Q: The target is large ribosomal subunit protein uL22 from Chlamydia trachomatis serovar L2, and the binder is an antibody Fv.

Target sequence: MFKATARYIRVQPRKARLAAGLMRNRSVVEAQQQLSFSQMKAGRCLKKVLDSAIANAESNENIKRENLCVLEVRVDAGPMFKRMKSKSRGGRAPILKRTSHLTVIVGERGQ

Starting design: VH: QVQLVQSGAEVKKPGASVKVSCKAFGYNFLSYRIHWVRQAPGQGLEWVGWIAPKYDVTNYAQKFQGRVTMTRDTSISTAYMELSRLRSDDTAVYYCARRLSSKDPRAIWGQGTMVTVSS VL: DIQMTQSPSSVSASVGDRVTIACRASESIDSKLNWYQQRPGKAPQLLIYAASTLASGVPSRFSGSGSGTDFTLTINSLQPEDFATYYCQQRFSLNTTFGGGTKLEIK

The predicted pose of the binder on its target:
């Protein structure tokens, strides 16, 4: 089984969790297709993480992609990224940009 | 040779918990999921769940969600299944199993652990 | 979880008979179906995987067919050692499930 993690990704955890739902309990091929049809930034980010996990499996163990399943998808809240901007109401009003840590774990379906 | 050795038989009262161990020999413990399957006397096979030891990933049958916890200790190549709030219908032989190899879908079974729940 | 329904629950047959056991999935599982044989007091042994592929060392009198939701195990020319309980198992979902079993008894 193989893991890939992307940290500090500029997507909201709630949006990332929605996209993660598209890939759960699916073969990696089906998950790639579902994420490719998603038009969310979170879907594209998760697909990159999924592709990394698949590549790790194919290069390290000679495992065929057709035999891989998504075993786990985790979305952890990352730190908020603050930007300081002047607002029309005066003073400083930080714009909060949420981040996520995305983890995808794949393994053989029959194992 | 590849082998799974389970802990001994247990007798429990309703409401208690039981923790069954499954020690792996002769292979890389991190390379295979360990499945837990039970069989009540005279009944069919029932899948309880699996654990993937490398990253501590678990997956439980819906029936056992909230009552079962699967863990492992990678330093001693041992998987555990803990079942809480035991009932008389949890009386069964509990097996751990893994796939024979990545190319051979046959299973290697532990010897089974009888868990008896009686008042 | 995907429910697996086996029929019949039991069957009586004689040595030399042909027996067919059915397994139906509550949703499509492609061809991700295993068949197991379990003799009394023994662990289950894999007979067939991927719906139709015989496991190593399994006699050719065993065969499997089907895809999607409907699957069949056939035993041609029963032998005395074939009197056992047979289970199907889907491996499509990560929440794998077994059928209820079919007990094959000597007549």
């Amino acid at each position: 089984m193989f893991k890939a993690t992307a940290r500090y990704i500029r997507v909201q955890p709630r949006k990332a969790r929605l996209a993660a739902g598209l890939m759960r309990n699916r073969s990696v091929v089906e998950a790639q297709q579902q994420l490719s049809f998603s038009q969310m930034k979170a879907g594209r980010c998760l697909k990159k993480v999924l592709d990394s996990a698949i590549a790790n499996a194919e290069s390290n163990e000679n495992i065929k992609r057709e035999n891989l399943c998504v075993l786990e998808v985790r979305v952890d809240a990352g730190p908020m990224f603050k930007r300081m901007k002047s607002k029309s109401r005066g003073g400083r009003a930080p714009i909060l940009k949420r981040t996520s840590h995305l983890t995808v774990i794949v393994g053989e379906r029959g194992q | 040779q590849v082998q799974l050795v389970q802990s001994g038989a247990e007798v429990k009262k309703p409401g208690a918990s039981v923790k069954v161990s499954c020690k792996a020999f002769g292979y890389n413990f991190l390379s295979y999921r360990i499945h837990w399957v039970r069989q009540a006397p005279g009944q069919g096979l029932e899948w309880v769940g699996w654990i993937a030891p490398k990253y501590d990933v678990t997956n439980y049958a819906q029936k056992f969600q909230g009552r079962v916890t699967m863990t492992r200790d990678t330093s001693i190549s041992t998987a555990y299944m803990e079942l809480s709030r035991l009932r008389s219908d949890d009386t069964a032989v509990y097996y751990c199993a893994r796939r024979l190899s990545s190319k051979d879908p046959r299973a290697i079974w532990g010897q089974g652990t009888m868990v008896t729940v009686s008042s | 979880d995907i429910q697996m329904t086996q029929s019949p629950s039991s069957v009586s047959a004689s040595v030399g008979d042909r027996v067919t056991i059915a397994c139906r999935a509550s949703e499509s599982i492609d061809s991700k179906l295993n068949w197991y044989q379990q003799r009394p007091g023994k662990a289950p042994q894999l007979l067939i995987y991927a719906a139709s592929t015989l496991a190593s060392g399994v006699p050719s009198r065993f065969s499997g067919s089907g895809s999607g939701t409907d699957f069949t195990l056939t035993i041609n020319s029963l032998q005395p050692e074939d009197f056992a309980t047979y289970y199907c198992q889907q491996r499509f979902s990560l929440n794998t499930t077994f059928g209820g079993g079919t007990k094959l008894e000597i007549k």

How does this design sit on the target?

A: Every structure and binding effect described here is computed rather than measured. Numbering runs sequentially along each chain, not by an antibody scheme.

Heavy CDR2 lies against target Met1 and a strand surface that includes Leu71 and Ile105, with light Leu94 also meeting Leu71. The target's C-terminal tail, Arg109, Gly110 and Gln111, is held by heavy Tyr32, Arg33 and Arg99 and by light Lys32 and Phe92.

Q: Is binding to the target enhanced by light K32W?

A: Yes, it is predicted to be enhanced, and the edit is carried forward. In CDR1, light Lys32 puts a positive charge beside target Arg109. Tryptophan keeps that contact and extends it to target Gly110, while several contacts elsewhere shift. The likely benefit is that a repulsion gives way to a broad ring, a good surface for arginine to lie against.

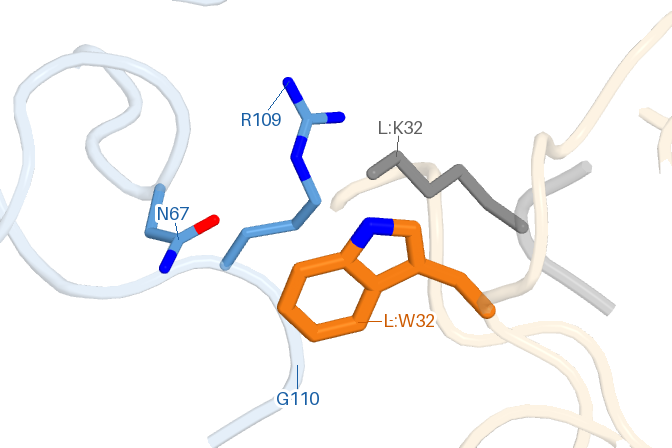
Light K32W beside target Asn67, Arg109 and Gly110, with the old side chain gray, the new one orange and target residues blue. Throughout, dashed lines are the polar contacts of just the one model drawn; only those that persist from model to model count as bonds in the text.

Q: Does heavy Y55W push affinity up or down?

A: Down, by prediction, so tyrosine stays. Heavy Tyr55, in CDR2, rests against target Met1, Lys3 and Ile105, and its backbone hydrogen-bonds to target Arg74. Tryptophan keeps all of this and adds target Phe2, so the contacts do not explain the loss.

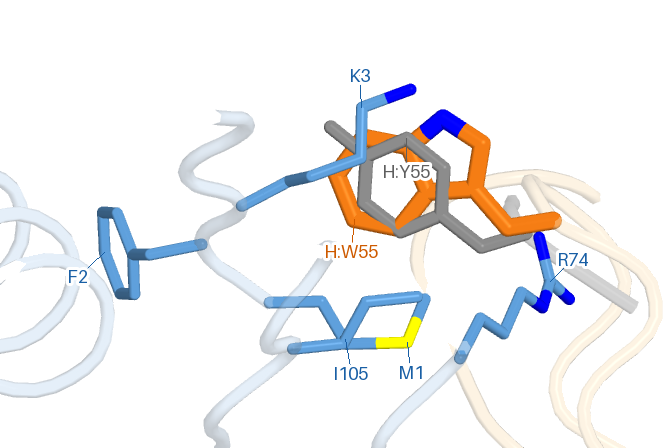
Heavy Y55W with target Met1, Phe2, Lys3, Arg74 and Ile105.

Q: Would light F92L bind better or worse than the best design so far?

A: Neither; modelled binding is about the same, and phenylalanine stays. Light Phe92, in CDR3, lies against target Arg109 and hydrogen-bonds to it through the backbone. Leucine only grazes that arginine, and nearby light-chain contacts loosen. Heavy CDR2 gains contacts with target Met1 and Phe2, which may compensate.

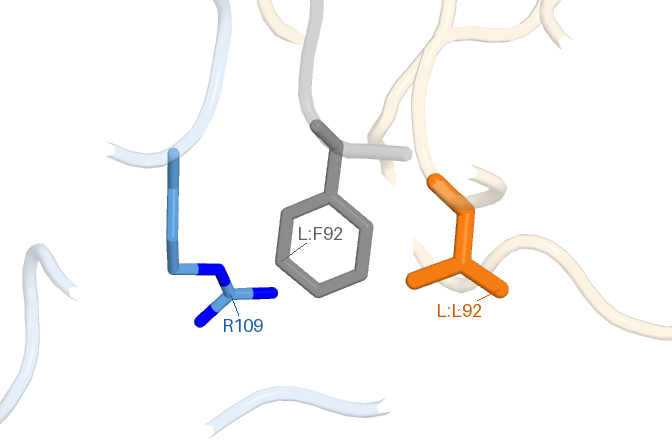
Light F92L with target Arg109.

Q: What happens to binding with heavy R33Q and light W32N together?

A: It is predicted to get far weaker, and neither edit is kept. Heavy Arg33, in CDR1, hydrogen-bonds to the backbone of target Glu108 and Gln111, while light Trp32 covers target Arg109 and Gly110. This candidate has no reliable modelled placement, so its new contacts are unknown. Smaller side chains plausibly release the tail, but the blame cannot be divided.

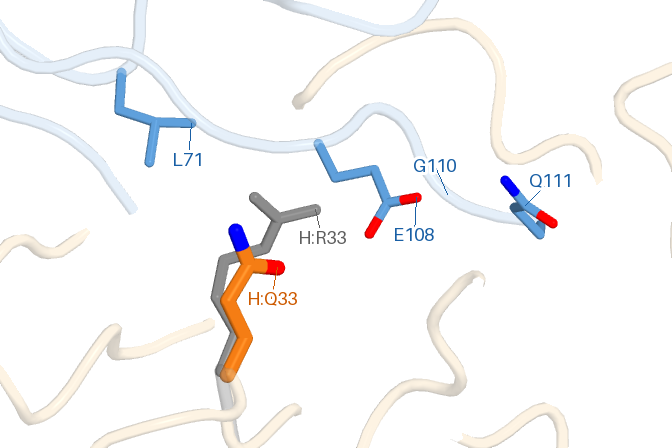
Heavy R33Q with target Leu71, Glu108, Gly110 and Gln111.

Q: Heavy L100Y with light R91T: good idea or bad idea for binding?

A: Good idea: predicted affinity rises, and both CDR3 edits are carried forward. Heavy Leu100 has no lasting target contact, whereas tyrosine brushes target Gly110 and Gln111. Light Arg91 hydrogen-bonds to the backbone of those residues, whereas threonine only skims target Arg109 and Gly110. Elsewhere, heavy Tyr55 reaches target Phe2 and the heavy Ser102 backbone bonds to target Glu108. Less positive charge near Arg109 may help, though neither edit is isolated.

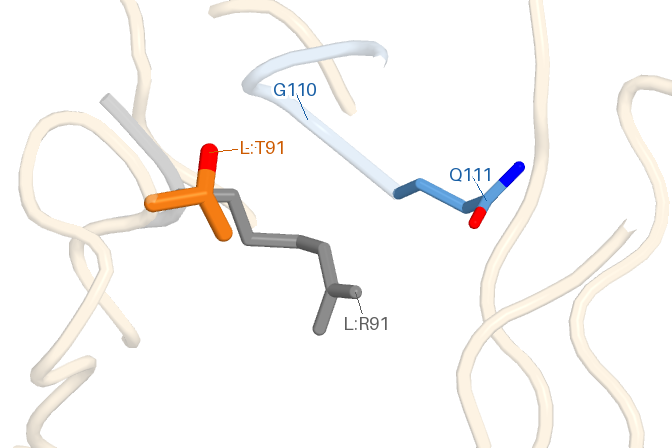
Light R91T with target Gly110 and Gln111.

Q: Is binding enhanced by heavy R33Y plus heavy V57N?

A: No, it is predicted to be greatly diminished, so both are dropped. Heavy Arg33 hydrogen-bonds to the backbone of target Glu108, Arg109 and Gln111; tyrosine touches target Met1, Leu71 and Gln111 without those bonds. In CDR2, heavy Val57 sits against target Leu71, Glu72 and Ile105, which asparagine hardly engages. The cost could come from the lost bonds, a polar group facing a largely nonpolar patch, or both.

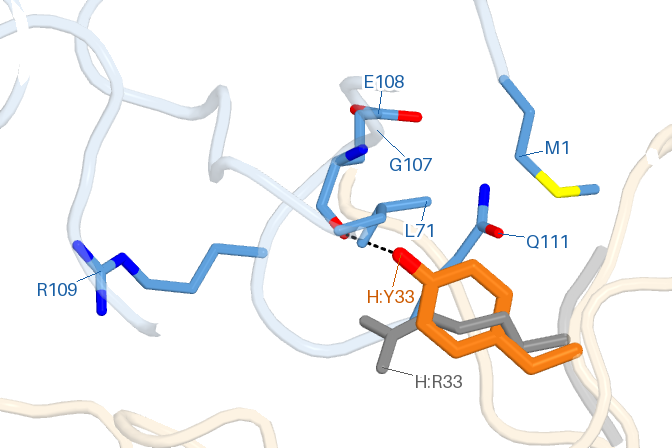
Heavy R33Y with target Met1, Leu71, Glu108, Arg109 and Gln111.

Q: In your view, does heavy R99F move affinity up or down?

A: Up, in the prediction, and it joins the best design so far. Heavy Arg99, in CDR3, hydrogen-bonds to the backbone of target Gly110 and Gln111. Phenylalanine gives up those bonds but stays against Gln111, and light Thr91 now settles onto Gly110 with a backbone-to-backbone hydrogen bond. A neutral ring may let the tail seat more closely, and it avoids the cost of partly burying a charge.

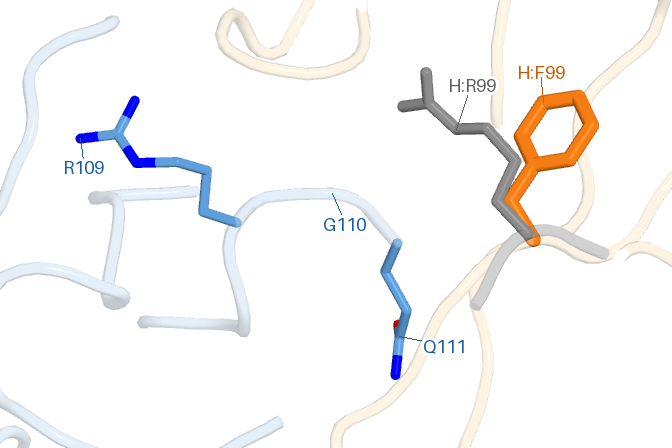
Heavy R99F with target Arg109, Gly110 and Gln111.

Q: Would a candidate with light N95T bind better or worse?

A: About the same, as computed, so asparagine remains. Neither side chain keeps up any contact with the target from this light CDR3 position, which probably explains why exchanging small polar residues matters little.

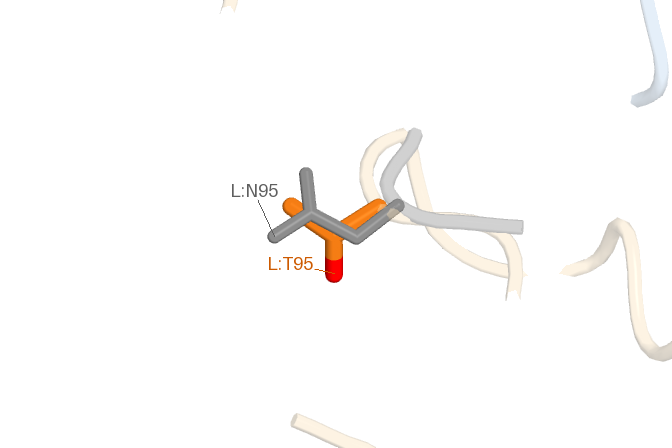
Light N95T, with no target residue close enough to be drawn.

Q: What happens if we go with light L94W?

A: Predicted binding gets far weaker, and leucine stays. Light Leu94, in CDR3, fits against target Cys69 and Leu71 on the strand surface. Tryptophan leaves both for target Asn25, touching it and hydrogen-bonding to its backbone. The ring is probably too bulky for the nonpolar spot that leucine occupies.

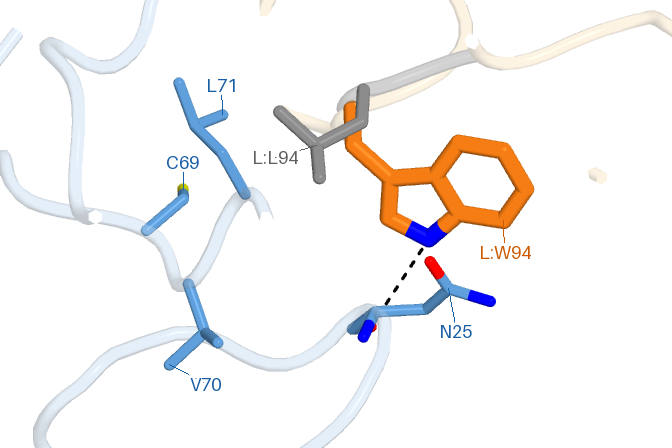
Light L94W with target Asn25, Cys69, Val70 and Leu71.

Q: Is light F92E a good or bad idea for binding?

A: Bad idea; expected binding drops, and the edit is set aside. Glutamate forms a salt bridge with target Arg109, but that replaces phenylalanine's packing and backbone hydrogen bond. The bond between light Thr91 and target Gly110 also goes, as do those from heavy Ser31 to target Gln111 and heavy Tyr55 to target Arg74. Since leucine is tolerated here, the position seems to prefer a nonpolar side chain, even beside a positive charge.

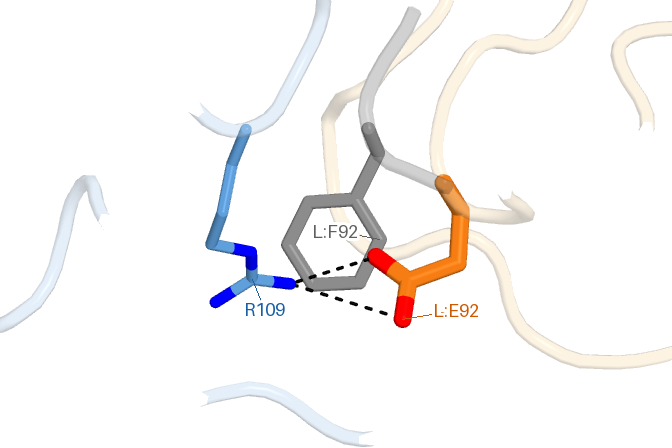
Light F92E with target Arg109.

Q: Does heavy H35N enhance binding?

A: No, predicted binding is essentially unaltered, and histidine stays. Heavy His35, in CDR1, touches target Gln111 and hydrogen-bonds to its backbone. Asparagine preserves the bond but loses the packing, and heavy Tyr32 loses its contact with Gln111 too. The hydrogen bond may be the useful part, and either side chain can supply it.

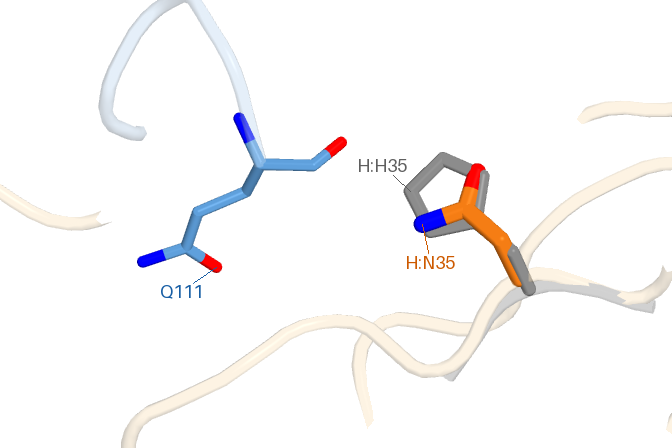
Heavy H35N with target Gln111.

Q: Which way does heavy Y100A push affinity?

A: Neither direction, it seems from the prediction, so tyrosine is retained. Heavy Tyr100 now leans on target Gly110, while alanine makes only glancing contact with Gly110 and Gln111. The ring apparently contributes little. That hints that light R91T matters more in the earlier pair, though the surrounding design differs and alanine is not leucine.

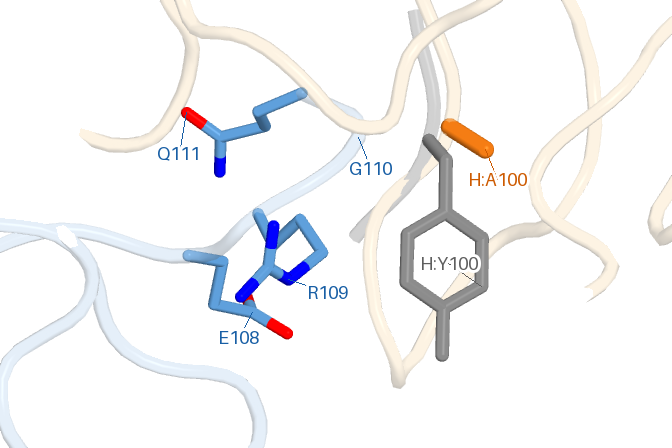
Heavy Y100A with target Glu108, Arg109, Gly110 and Gln111.

Q: Would heavy R33I with heavy Y100D bind better or worse than the best design so far?

A: Far worse, as modelled, and neither is kept. Isoleucine still touches target Gln111 but cannot make arginine's side-chain hydrogen bonds to the tail. Aspartate trades tyrosine's contact with target Gly110 for faint ones along the tail, and light Trp32 also slips off Gly110. Because alanine is tolerated at heavy position 100, suspicion falls on losing Arg33, but the new negative charge could hurt too.

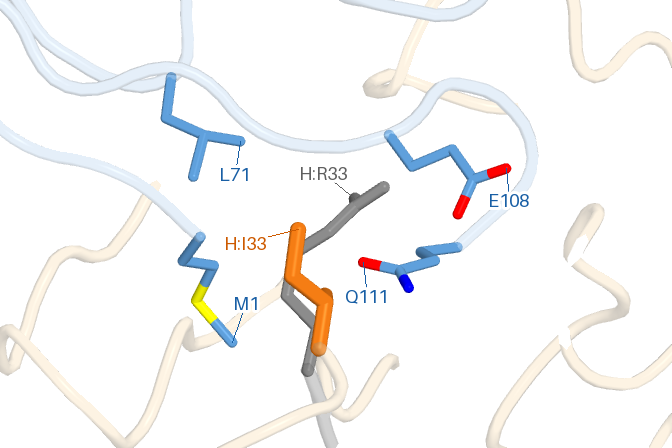
Heavy R33I with target Met1, Leu71, Glu108 and Gln111.

Q: What happens with heavy Y100P and light T91V?

A: Nothing really; computed binding is roughly unchanged, and the pair is not adopted. Proline only brushes the tail where tyrosine rests on target Gly110. Valine, similar in shape to threonine, keeps both the packing and the backbone hydrogen bond with Gly110, suggesting that the light Thr91 hydroxyl is dispensable. At target Gln111, heavy Ser101 gains contact while heavy Ser31 loses its bond.

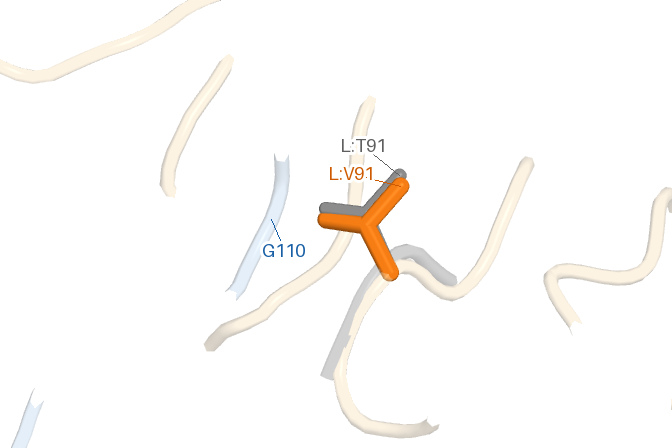
Light T91V with target Gly110.

Q: Heavy R33K with heavy F99Y: good idea or bad idea?

A: Bad idea; predicted binding drops sharply, and both are left out. Lysine keeps the charge and a bond to the target Gln111 backbone, and it touches target Leu71, but it loses arginine's bond to target Glu108 and its other contacts with Gln111. Tyrosine meets Gln111 as phenylalanine does, while heavy Tyr100 comes off target Gly110. Arginine's forked tip may span the tail in a way lysine cannot, although the added tyrosine hydroxyl could share the blame.

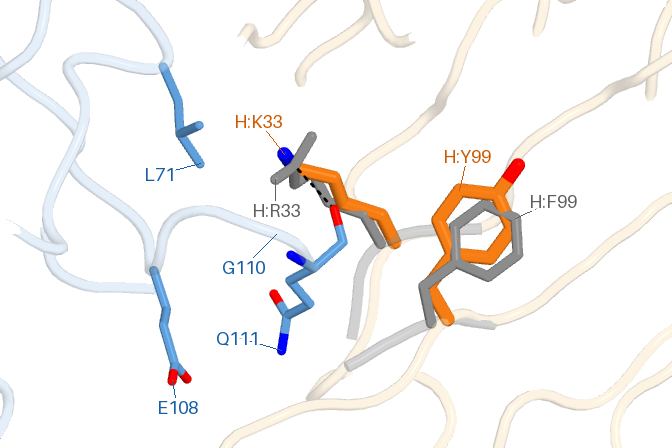
Heavy R33K and heavy F99Y with target Leu71, Glu108, Gly110 and Gln111.

Q: Which candidate is best overall?

A: The one carrying light K32W, light R91T, heavy R99F and heavy L100Y. It is predicted to bind far better than the start, and its interface is modelled with confidence.

Final design: VH: QVQLVQSGAEVKKPGASVKVSCKAFGYNFLSYRIHWVRQAPGQGLEWVGWIAPKYDVTNYAQKFQGRVTMTRDTSISTAYMELSRLRSDDTAVYYCARFYSSKDPRAIWGQGTMVTVSS VL: DIQMTQSPSSVSASVGDRVTIACRASESIDSWLNWYQQRPGKAPQLLIYAASTLASGVPSRFSGSGSGTDFTLTINSLQPEDFATYYCQQTFSLNTTFGGGTKLEIK

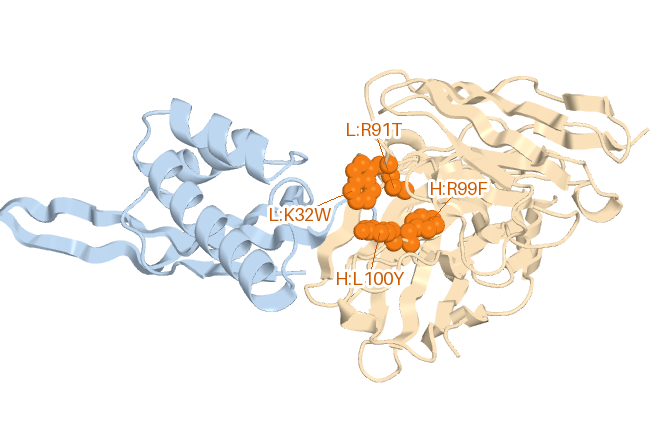
The whole final complex, with the target pale blue, the binder pale orange and side chains that differ from the start as orange spheres.

Q: What does this target want from a binder?

A: The predictions favor a grip on its tail, from Glu108 to Gln111, together with a snug fit on the neighboring strands. For the tail backbone, they favor arginine at heavy 33 and are content with histidine or asparagine as a hydrogen-bond donor at heavy 35. Every candidate lacking that arginine fares far worse, though each carries a second edit. Around the tail they favor neutral side chains: aromatic rings at light 32 and heavy 99, a small branched residue at light 91 and a nonpolar one at light 92. Heavy 100 and light 95 appear more forgiving.

On the strands, the predictions favor tyrosine at heavy 55, leucine at light 94 and, less certainly, valine at heavy 57. They argue against enlarging heavy 55 or light 94 to tryptophan, placing lysine at light 32 beside target Arg109, or trading the packing at light 92 for a salt bridge.